Swaps in an antibody Fv against a Mycenaceae thioesterase domain-containing protein

The target was a thioesterase domain-containing protein from Mycenaceae: MISRATAAMDAFHRSLPDAPFHDFKQIQGNLPAEEKRLNANILGFFLTGRGGPSKVTEPFGFAIGEKLKIVEMNVWERAGGGDVDSQLVVEVEITADMCNVFGAMNGACYAYLLDSLTISSMVMLGRIKGFDGTGLSQSMNIYWHHAALLGETIRVTTRSVFAGNRERLASCEIREKASGRLVSTGTHSFLHAGRATKL

The starting Fv, numbered sequentially along each chain, was: VH: QVQLVQSGAEVKKPGSSVKVSCKASGGSTNNYVYSWVRQAPGQGLEYLGWIDPDDGETKYNEKFKGRVTITADKSTSTAYMELSSLRSEDTAVYYCARTLKLGYFLYLSEYWGQGTMVTVSS VL: DVVMTQSPLSLPVTLGQPASISCRSSQSLVDEYGDTYLYWFQQRPGQSPRRLIYKVSFRDSGVPDRFSGSGSGTDFTLKISRVEAEDVGVYYCMQSLQFPYTFGQGTKLEIK

Modelled complex:
Amino acid sequence: MISRATAAMDAFHRSLPDAPFHDFKQIQGNLPAEEKRLNANILGFFLTGRGGPSKVTEPFGFAIGEKLKIVEMNVWERAGGGDVDSQLVVEVEITADMCNVFGAMNGACYAYLLDSLTISSMVMLGRIKGFDGTGLSQSMNIYWHHAALLGETIRVTTRSVFAGNRERLASCEIREKASGRLVSTGTHSFLHAGRATKL
Amino acid sequence: QVQLVQSGAEVKKPGSSVKVSCKASGGSTNNYVYSWVRQAPGQGLEYLGWIDPDDGETKYNEKFKGRVTITADKSTSTAYMELSSLRSEDTAVYYCARTLKLGYFLYLSEYWGQGTMVTVSS
Amino acid sequence: DVVMTQSPLSLPVTLGQPASISCRSSQSLVDEYGDTYLYWFQQRPGQSPRRLIYKVSFRDSGVPDRFSGSGSGTDFTLKISRVEAEDVGVYYCMQSLQFPYTFGQGTKLEIK
């Protein structure tokens, strides 16, 4: 039984169809297999709108979202005990629709990946800890260290960093898969809308 | 650091009851499960049951046929195990363990108490 | 009850050499989603048990990487790549697929 997610949130997540581009049984990491399945379905909905109450048939970045491969889902306890963080690992091959005219991944594509995947890692944490991990972006910081090029595969690792009542902070690291070369790092600060009145 | 401190050793007569306490200090007070496990002298480990203090849910090994009662007091971070109708074969070290429960199947970080020797003899 | 059977029950090992402990369950420990509920515990002489490995192969925090777990279905193995003096004690496998959760008989690891 799901003990920490709200009944409405959990019911919505369970109503989403299995994401056709993610085989949850191949996802590595210590997250329970049922949670891997649910979180893959949730990401699938956010990236494509399928199976849920989407107002948009093909949301921004749809073609890129369909190509993402979820590789790993983890949760671990922080030092000192009593609190945990989540981690999501995703891979994608860079195709022309992700690139600028010089064959390097477009700066805007980094923001798309950071936005969707850092929120996904926070949603994972929220399911485990019993809160709504979604929110509206407040700020993003992205540092570019090396170019990622057409035909390369990147590995995007996102982690929860902080979850308060409304405040959410997550981090992102992008590496080229074959070499391990650090491509980009970033942070995403976002706020859960909630139903609270003004502060 | 989380520490679990159990009550002291007890010598009991057959037919009586024993109540062992397990107090947690440090760490979170929510999202945890207390488990009770015993070990007879020179023997292996045997699981008694668990309690989730957040909702009071318990589960007991039917081997003990209702002789085991597990309770918790969230305000003092203390779990209790009471074993009634004691028999000589209940002589064992009784351990508590506290496990951080996240979601419905994820049990991280497990801490154990020092153990409480319960001796049942006439 | 699910029966957990360990072998060997006594394991003398030379310092620095590898050690391997087997555990077999009387039925599959895999749930409908593919998770496997097999755990390994260490009990050093005079001490409380300590969990080393959860879900077959994941090390708990602070457990040295010389400990590794593997296996599937009903057959599981704990390996210590290079035994150290501090590894002396009794090792137990445990299942938590079905209540009551049950332990193996224990394997006593000793230094020759």
């Amino acid at each position: 039984m799901i003990s920490r997610a709200t009944a409405a949130m959990d019911a919505f997540h369970r109503s989403l169809p299995d994401a056709p581009f993610h085989d949850f049984k191949q996802i590595q990491g210590n997250l329970p297999a049922e949670e891997k399945r649910l979180n893959a379905n949730i990401l699938g909905f956010f990236l494509t709108g399928r199976g849920g109450p989407s107002k948009v048939t093909e949301p921004f970045g749809f073609a890129i979202g369909e190509k993402l491969k979820i590789v790993e889902m983890n949760v671990w306890e922080r030092a000192g005990g009593g609190d945990v963080d989540s981690q999501l690992v995703v891979e994608v091959e860079i195709t022309a629709d992700m690139c600028n005219v010089f064959g390097a991944m477009n700066g805007a594509c980094y923001a798309y990946l950071l936005d969707s995947l850092t929120i996904s890692s926070m949603v994972m944490l929220g399911r485990i800890k019993g809160f709504d991990g979604t929110g509206l972006s407040q700020s993003m910081n992205i540092y570019w260290h090396h170019a990622a090029l057409l035909g390369e595969t990147i590995r995007v690792t996102t982690r929860s960093v902080f979850a308060g009542n409304r405040e959410r902070l997550a981090s992102c690291e992008i590496r080229e898969k074959a070499s391990g070369r650090l491509v980009s790092t970033g942070t995403h600060s976002f706020l859960h809308a909630g139903r609270a009145t003004k502060l | 650091q989380v520490q679990l401190v159990q009550s002291g050793a007890e010598v009991k007569k057959p037919g009586s009851s024993v109540k062992v306490s397990c107090k947690a200090s440090g760490g979170s007070t929510n999202n945890y499960v207390y488990s009770w496990v015993r070990q007879a002298p020179g023997q292996g480990l045997e699981y008694l049951g668990w309690i989730d203090p957040d909702d009071g849910e318990t589960k007991y090994n039917e081997k003990f046929k209702g002789r085991v009662t597990i309770t918790a007091d969230k305000s003092t971070s203390t779990a209790y195990m009471e074993l009634s109708s004691l028999r000589s074969e209940d002589t064992a070290v009784y351990y508590c363990a506290r496990t951080l429960k996240l979601g419905y199947f994820l049990y991280l970080s497990e801490y154990w108490g020092q153990g409480t020797m319960v001796t049942v003899s006439s | 009850d699910v029966v957990m059977t360990q072998s060997p029950l006594s394991l003398p090992v030379t310092l620095g050499q590898p050690a391997s402990i087997s555990c077999r369950s009387s039925q599959s420990l895999v749930d409908e989603y593919g998770d496997t509920y097999l755990y390994w515990f260490q009990q050093r002489p005079g001490q409380s048990p300590r969990r080393l490995i959860y879900k077959v192969s994941f090390r708990d925090s602070g457990v040295p990487d010389r400990f590794s777990g593997s296996g599937s279905g009903t057959d599981f193995t704990l390996k210590i790549s290079r035994v150290e003096a501090e590894d002396v004690g009794v090792y137990y496998c445990m299942q938590s697929l079905q209540f009551p959760y049950t332990f193996g008989q224990g394997t006593k690891l000793e230094i020759k």

Nothing was measured; all structures and outcomes here were computed predictions.

With VL Y54E in place, the first candidate was predicted to bind far worse than the starting baseline. This framework tyrosine had hydrogen-bonded to target N30, and with glutamate no reliable pose emerged. A shorter, charged side chain probably could not stand in for the ring and its hydroxyl.

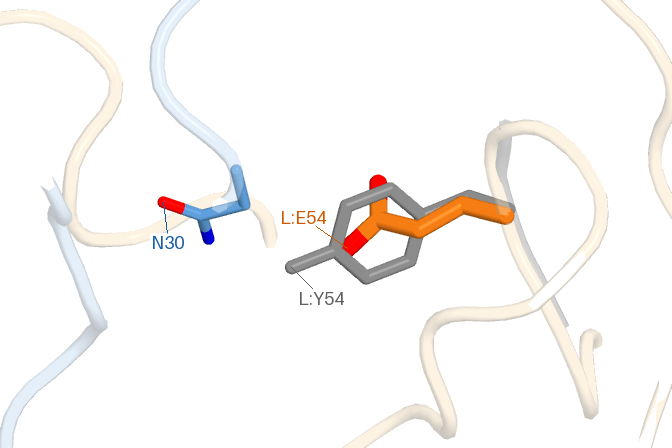
VL Y54E beside target N30, with the old side chain gray, the new one orange and target residues blue. Dashes in these pictures mark polar contacts in a single prediction; only those that persist from model to model count as bonds in the text.

VH L106F, in CDR-H3, was modelled as affinity-enhancing and became the baseline. Leucine had rested against target P32, V75 and I128, whereas phenylalanine met N30, P32 and V75. The broader ring may have covered this largely nonpolar patch better, outweighing the loss of a hydrogen bond from VH Y104 to target E34.

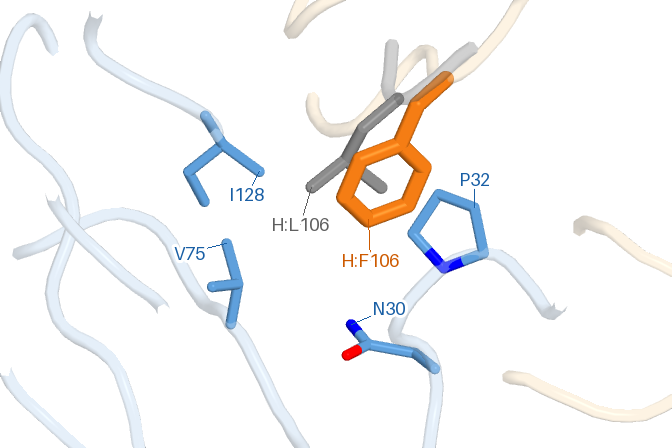
VH L106F with target N30, P32, V75 and I128.

Introducing VH Y32L and VL F58N/F99D sharply decreased predicted affinity. Only VL F58, in CDR-L2, had made substantial contact, lying against target G29 and N30. Losing that ring was a plausible cause, but the candidate could not be placed reliably and no swap was isolated.

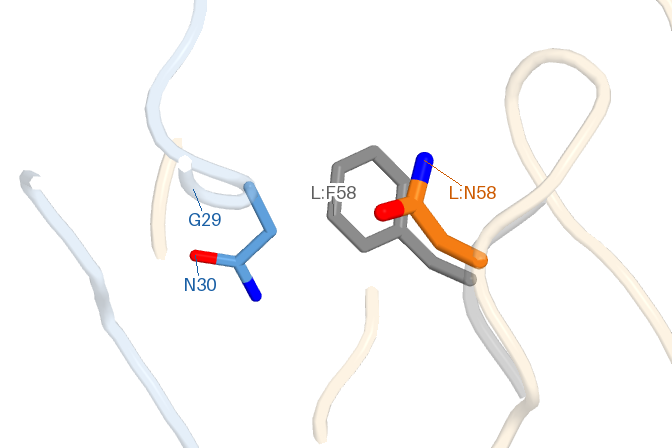
VL F58N with target G29 and N30.

After VH L100H/G103M/S109K, the computed hold was much looser, with no dependable pose. VH L100 and G103 had only grazed the target, while S109 had hydrogen-bonded to target E77. Although lysine could in principle pair with glutamate, the added bulk may have crowded the loop.

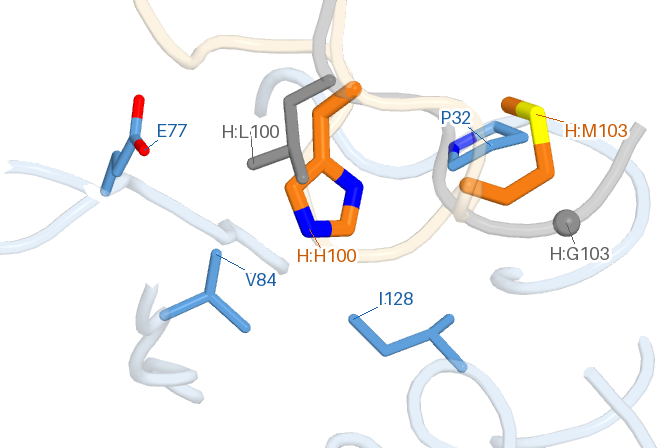
VH L100H/G103M with target P32, E77, V84 and I128.

Carrying VH T29S/Y104F/F105G, the next candidate was expected to bind better, and it became the baseline. None of these positions had held steady contact in the previous baseline. Now VH F104 lay against target I2, D10, E35 and R127, VH G103 formed a backbone hydrogen bond with target I128, and VH F106 added target L31 and I128. Dropping a hydroxyl and a neighbouring ring perhaps let CDR-H3 settle closer, though no single swap could be credited.

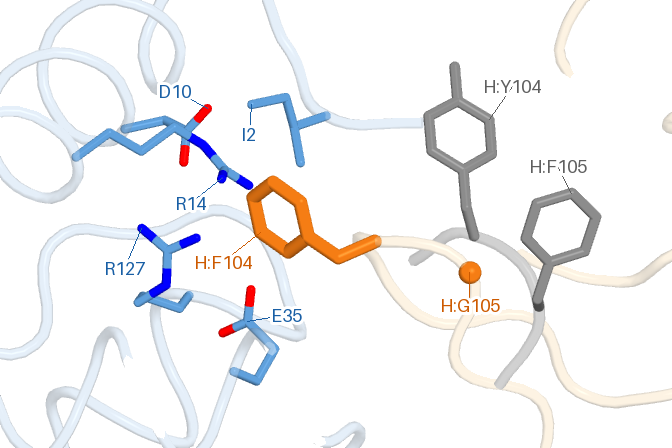
VH Y104F/F105G with target I2, D10, E35 and R127.

VH F104Y/F106W with VL F58N was modelled as strongly affinity-reducing. Tyrosine met only target E34, tryptophan kept only target P32, and asparagine merely brushed target N30. VH Y111 gained a hydrogen bond to target E77, but the backbone bond to target I128 disappeared. Aromatic character alone was apparently not enough at VH 104 and 106, although the VL swap clouded that reading.

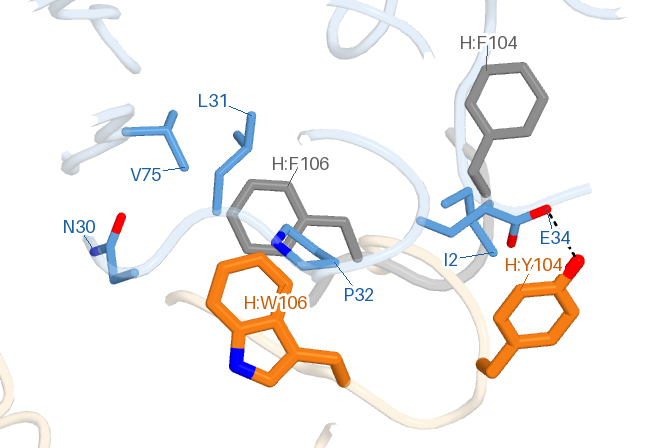
VH F104Y/F106W with target N30, P32, E34 and V75.

Introducing VL D35V greatly lowered predicted affinity and left the pose uncertain. This CDR-L1 aspartate had sat against target P32 and A33 and hydrogen-bonded to the A33 backbone. Aspartate suits the exposed backbone amides at the start of a helix, and valine's inability to accept such a bond probably explained the loss.

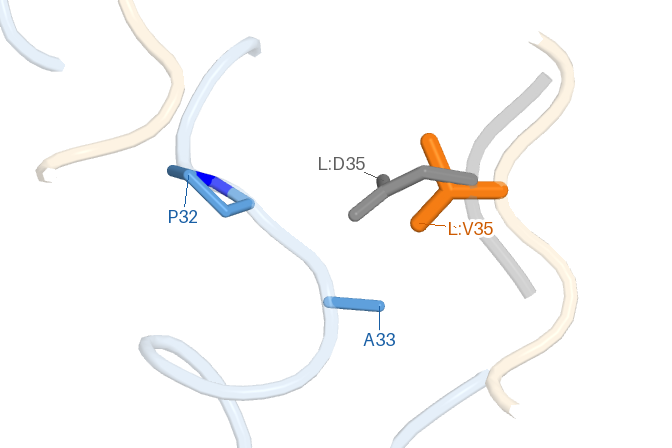
VL D35V with target P32 and A33.

With VH F104Y/F106L/S109L, the computed hold was looser. In a shifted pose, tyrosine hydrogen-bonded to target E35 and, through its backbone, M1. However, VH L106 retained only target P32, VH L109 lost serine's bond to target E77, and the backbone bond to target I128 went. New polar contacts, including a salt bridge from VH D54 to target R4, apparently did not compensate.

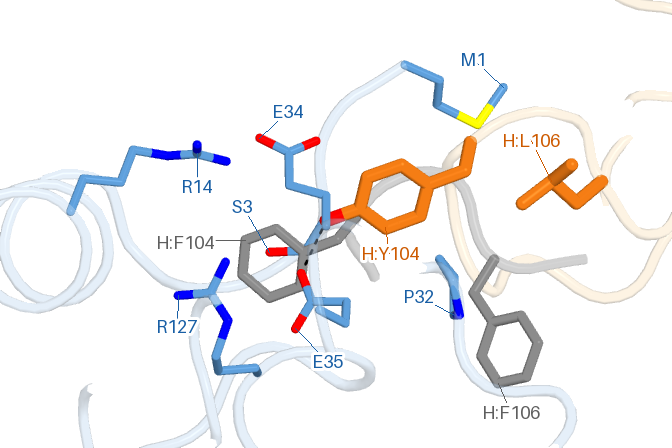
VH F104Y/F106L with target M1, P32, E34 and E35.

With VH G103L in place, the Fv was predicted to bind better, giving a new baseline. Leucine preserved glycine's backbone hydrogen bond with target I128 and added side-chain contact with target I2 and I128. The gain plausibly came from burying these nonpolar surfaces while keeping the backbone pairing.

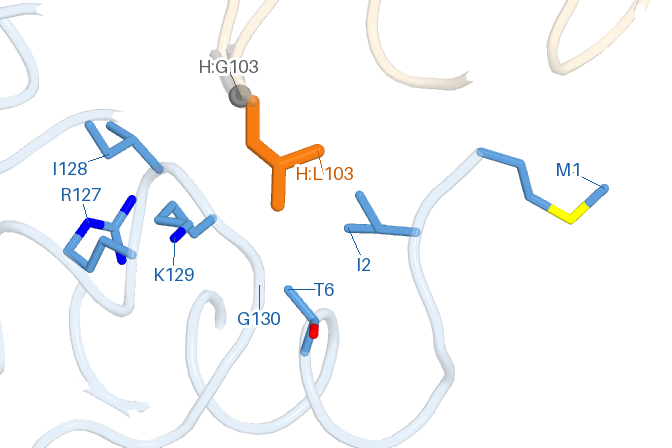
VH G103L with target I2, T6, R127 and I128.

VH F104Y/F106I/S109L came out as affinity-reducing in the prediction. The pose moved, neither VH Y104 nor L109 held steady contact, and isoleucine reached only target I2 and P32. Even the unchanged VH L103 lost its contacts, suggesting that the loop's residues depended on one another for placement.

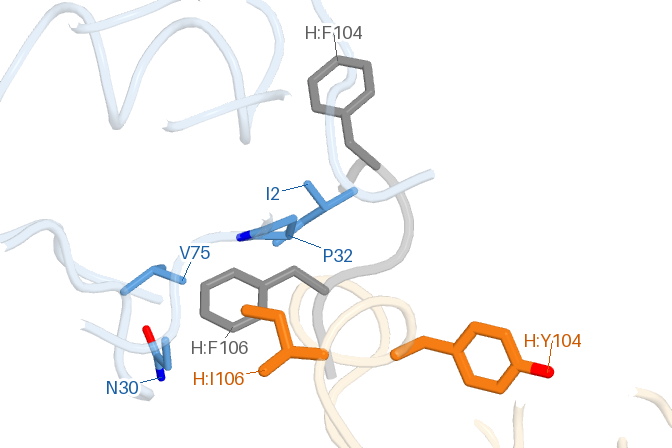
VH F104Y/F106I with target I2, N30, P32 and V75.

Introducing VH F104Y/F106E/S109L decreased expected affinity steeply, and no trustworthy pose remained. This candidate differed from the preceding one only by glutamate instead of isoleucine at VH 106. The further drop suggested that a charge was poorly tolerated facing target L31, P32, V75 and I128.

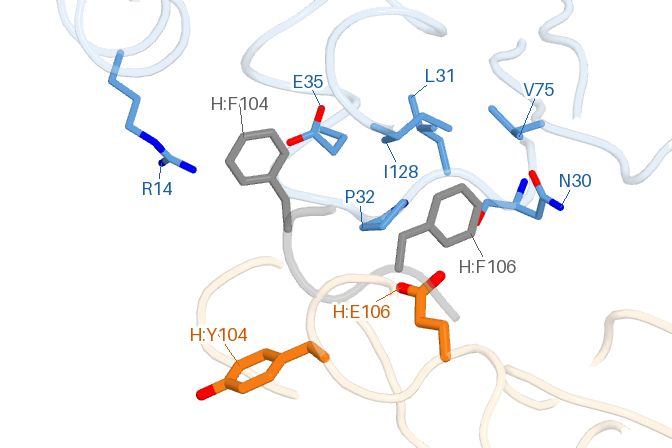
VH F104Y/F106E with target L31, P32, E35, V75 and I128.

After VH P53T/L103G/F106D, the modelled hold was far looser. VH 53 made no steady contact before or after. In a displaced pose, glycine kept the backbone bond to target I128 but lacked leucine's packing, and aspartate found no steady partner. Removing both hydrophobic side chains was the likely cost.

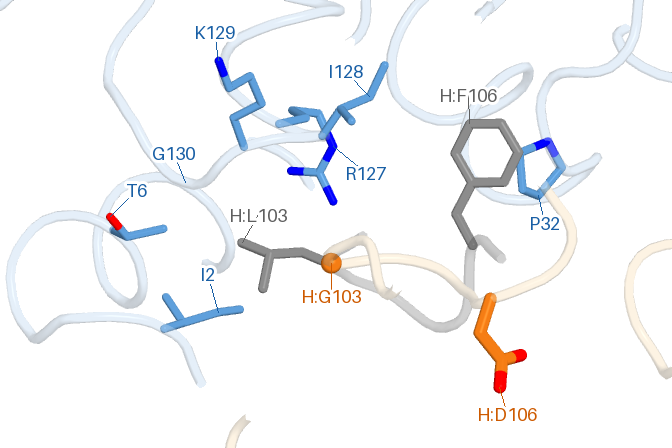
VH L103G/F106D with target I2, P32 and I128.

With VL T36I, the Fv was expected to bind about the same, so the baseline stayed. Neither threonine nor isoleucine steadily touched the target, which probably explained the tolerance at this CDR-L1 position.

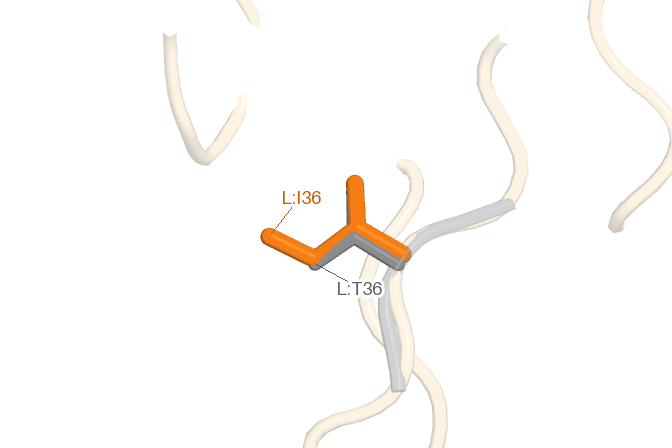
VL T36I, with no target residue near enough to draw.

VH L102Y/F106N/S109K was computed to be strongly affinity-reducing, with no credible pose. VH L102 had nestled against target V84 and I128. Making both it and VH F106 more polar, while replacing the serine bonded to target E77, may have undone several anchors at once.

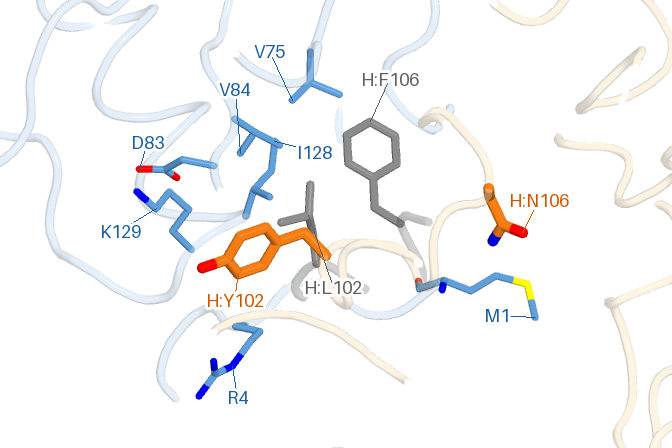
VH L102Y/F106N with target V75, V84 and I128.

Introducing VH L108Q and VL D35L/F58N cut predicted affinity severely. The original residues had contacted target V75, P32 and A33, and G29 and N30, respectively. No reliable pose remained to apportion blame, though the outcome echoed the earlier nonpolar swap at VL D35.

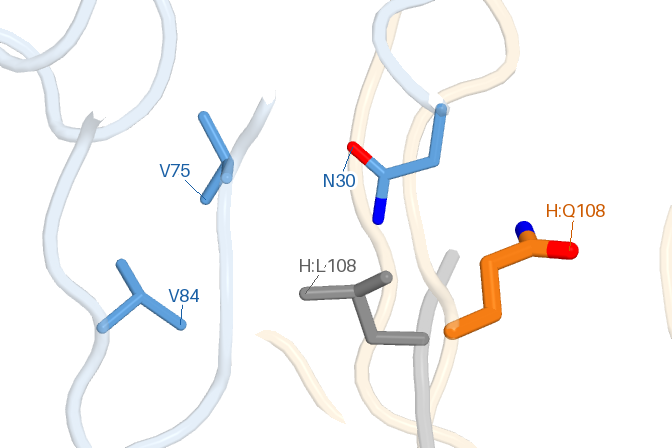
VH L108Q with target N30, V75 and V84.

With VH L103G/F104Y/G105F, which restored the starting residues there, the computed hold was much looser. VH F105 reached target P32, but G103 and Y104 only skimmed the surface, and VH F106 lost target N30, L31 and I128. A ring at VH 105 may have competed with its neighbour for the same patch.

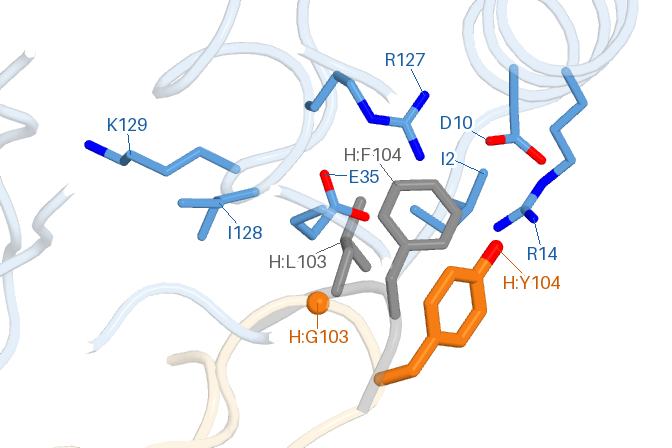
VH L103G/F104Y with target I2, D10, R14 and I128.

Carrying VH S29T/L103G/F106D, the candidate was predicted to bind worse. The pose shifted, leaving glycine brushing target M1 and aspartate touching only target P32, while VH 29 still made no steady contact. Lost hydrophobic packing again seemed responsible, but the contacts did not explain why the drop was milder than with VH P53T/L103G/F106D.

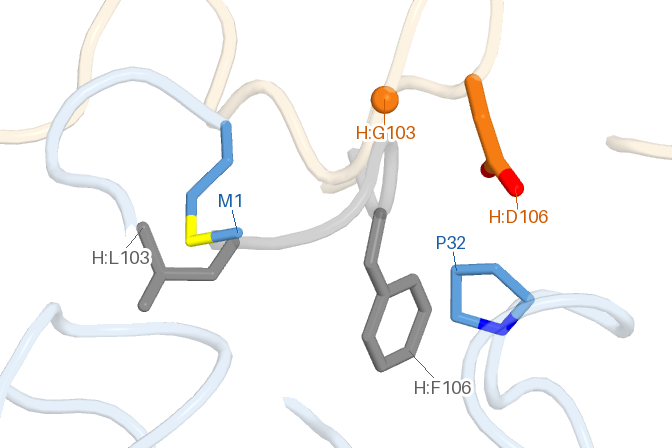
VH L103G/F106D with target M1 and P32.

The best design carried VH T29S/G103L/Y104F/F105G/L106F with VL unchanged, and was predicted to bind far better than the start: VH: QVQLVQSGAEVKKPGSSVKVSCKASGGSSNNYVYSWVRQAPGQGLEYLGWIDPDDGETKYNEKFKGRVTITADKSTSTAYMELSSLRSEDTAVYYCARTLKLLFGFYLSEYWGQGTMVTVSS VL: DVVMTQSPLSLPVTLGQPASISCRSSQSLVDEYGDTYLYWFQQRPGQSPRRLIYKVSFRDSGVPDRFSGSGSGTDFTLKISRVEAEDVGVYYCMQSLQFPYTFGQGTKLEIK

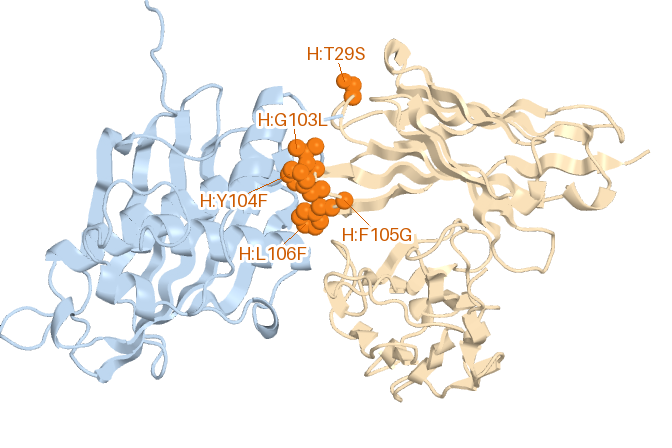
The final complex, with the target pale blue, the binder pale orange and side chains that differ from the start as orange spheres.

Overall, the predictions favored a hydrophobic CDR-H3. That meant leucines at VH 102, 103 and 108 against target I2, V75, V84 and I128, with VH 103 keeping its backbone bond to target I128. It also meant phenylalanine at VH 106 over the patch around target P32 and V75, and phenylalanine at VH 104 beside glycine at 105, a pair never tested apart from other swaps. Around this core, the favored design kept hydrogen bonds from VL D35 to target A33, VL Y54 to target N30 and VH S109 to target E77, plus the VL F58 ring against target G29 and N30.

The predictions argued against a nonpolar residue at VL 35, glutamate at VL 54, glycine at VH 103 and an acidic residue at VH 106. Tryptophan or asparagine at VH 106, tyrosine at VH 104, larger residues at VH 109 and asparagine at VL 58 also looked unfavorable, though only from combined swaps.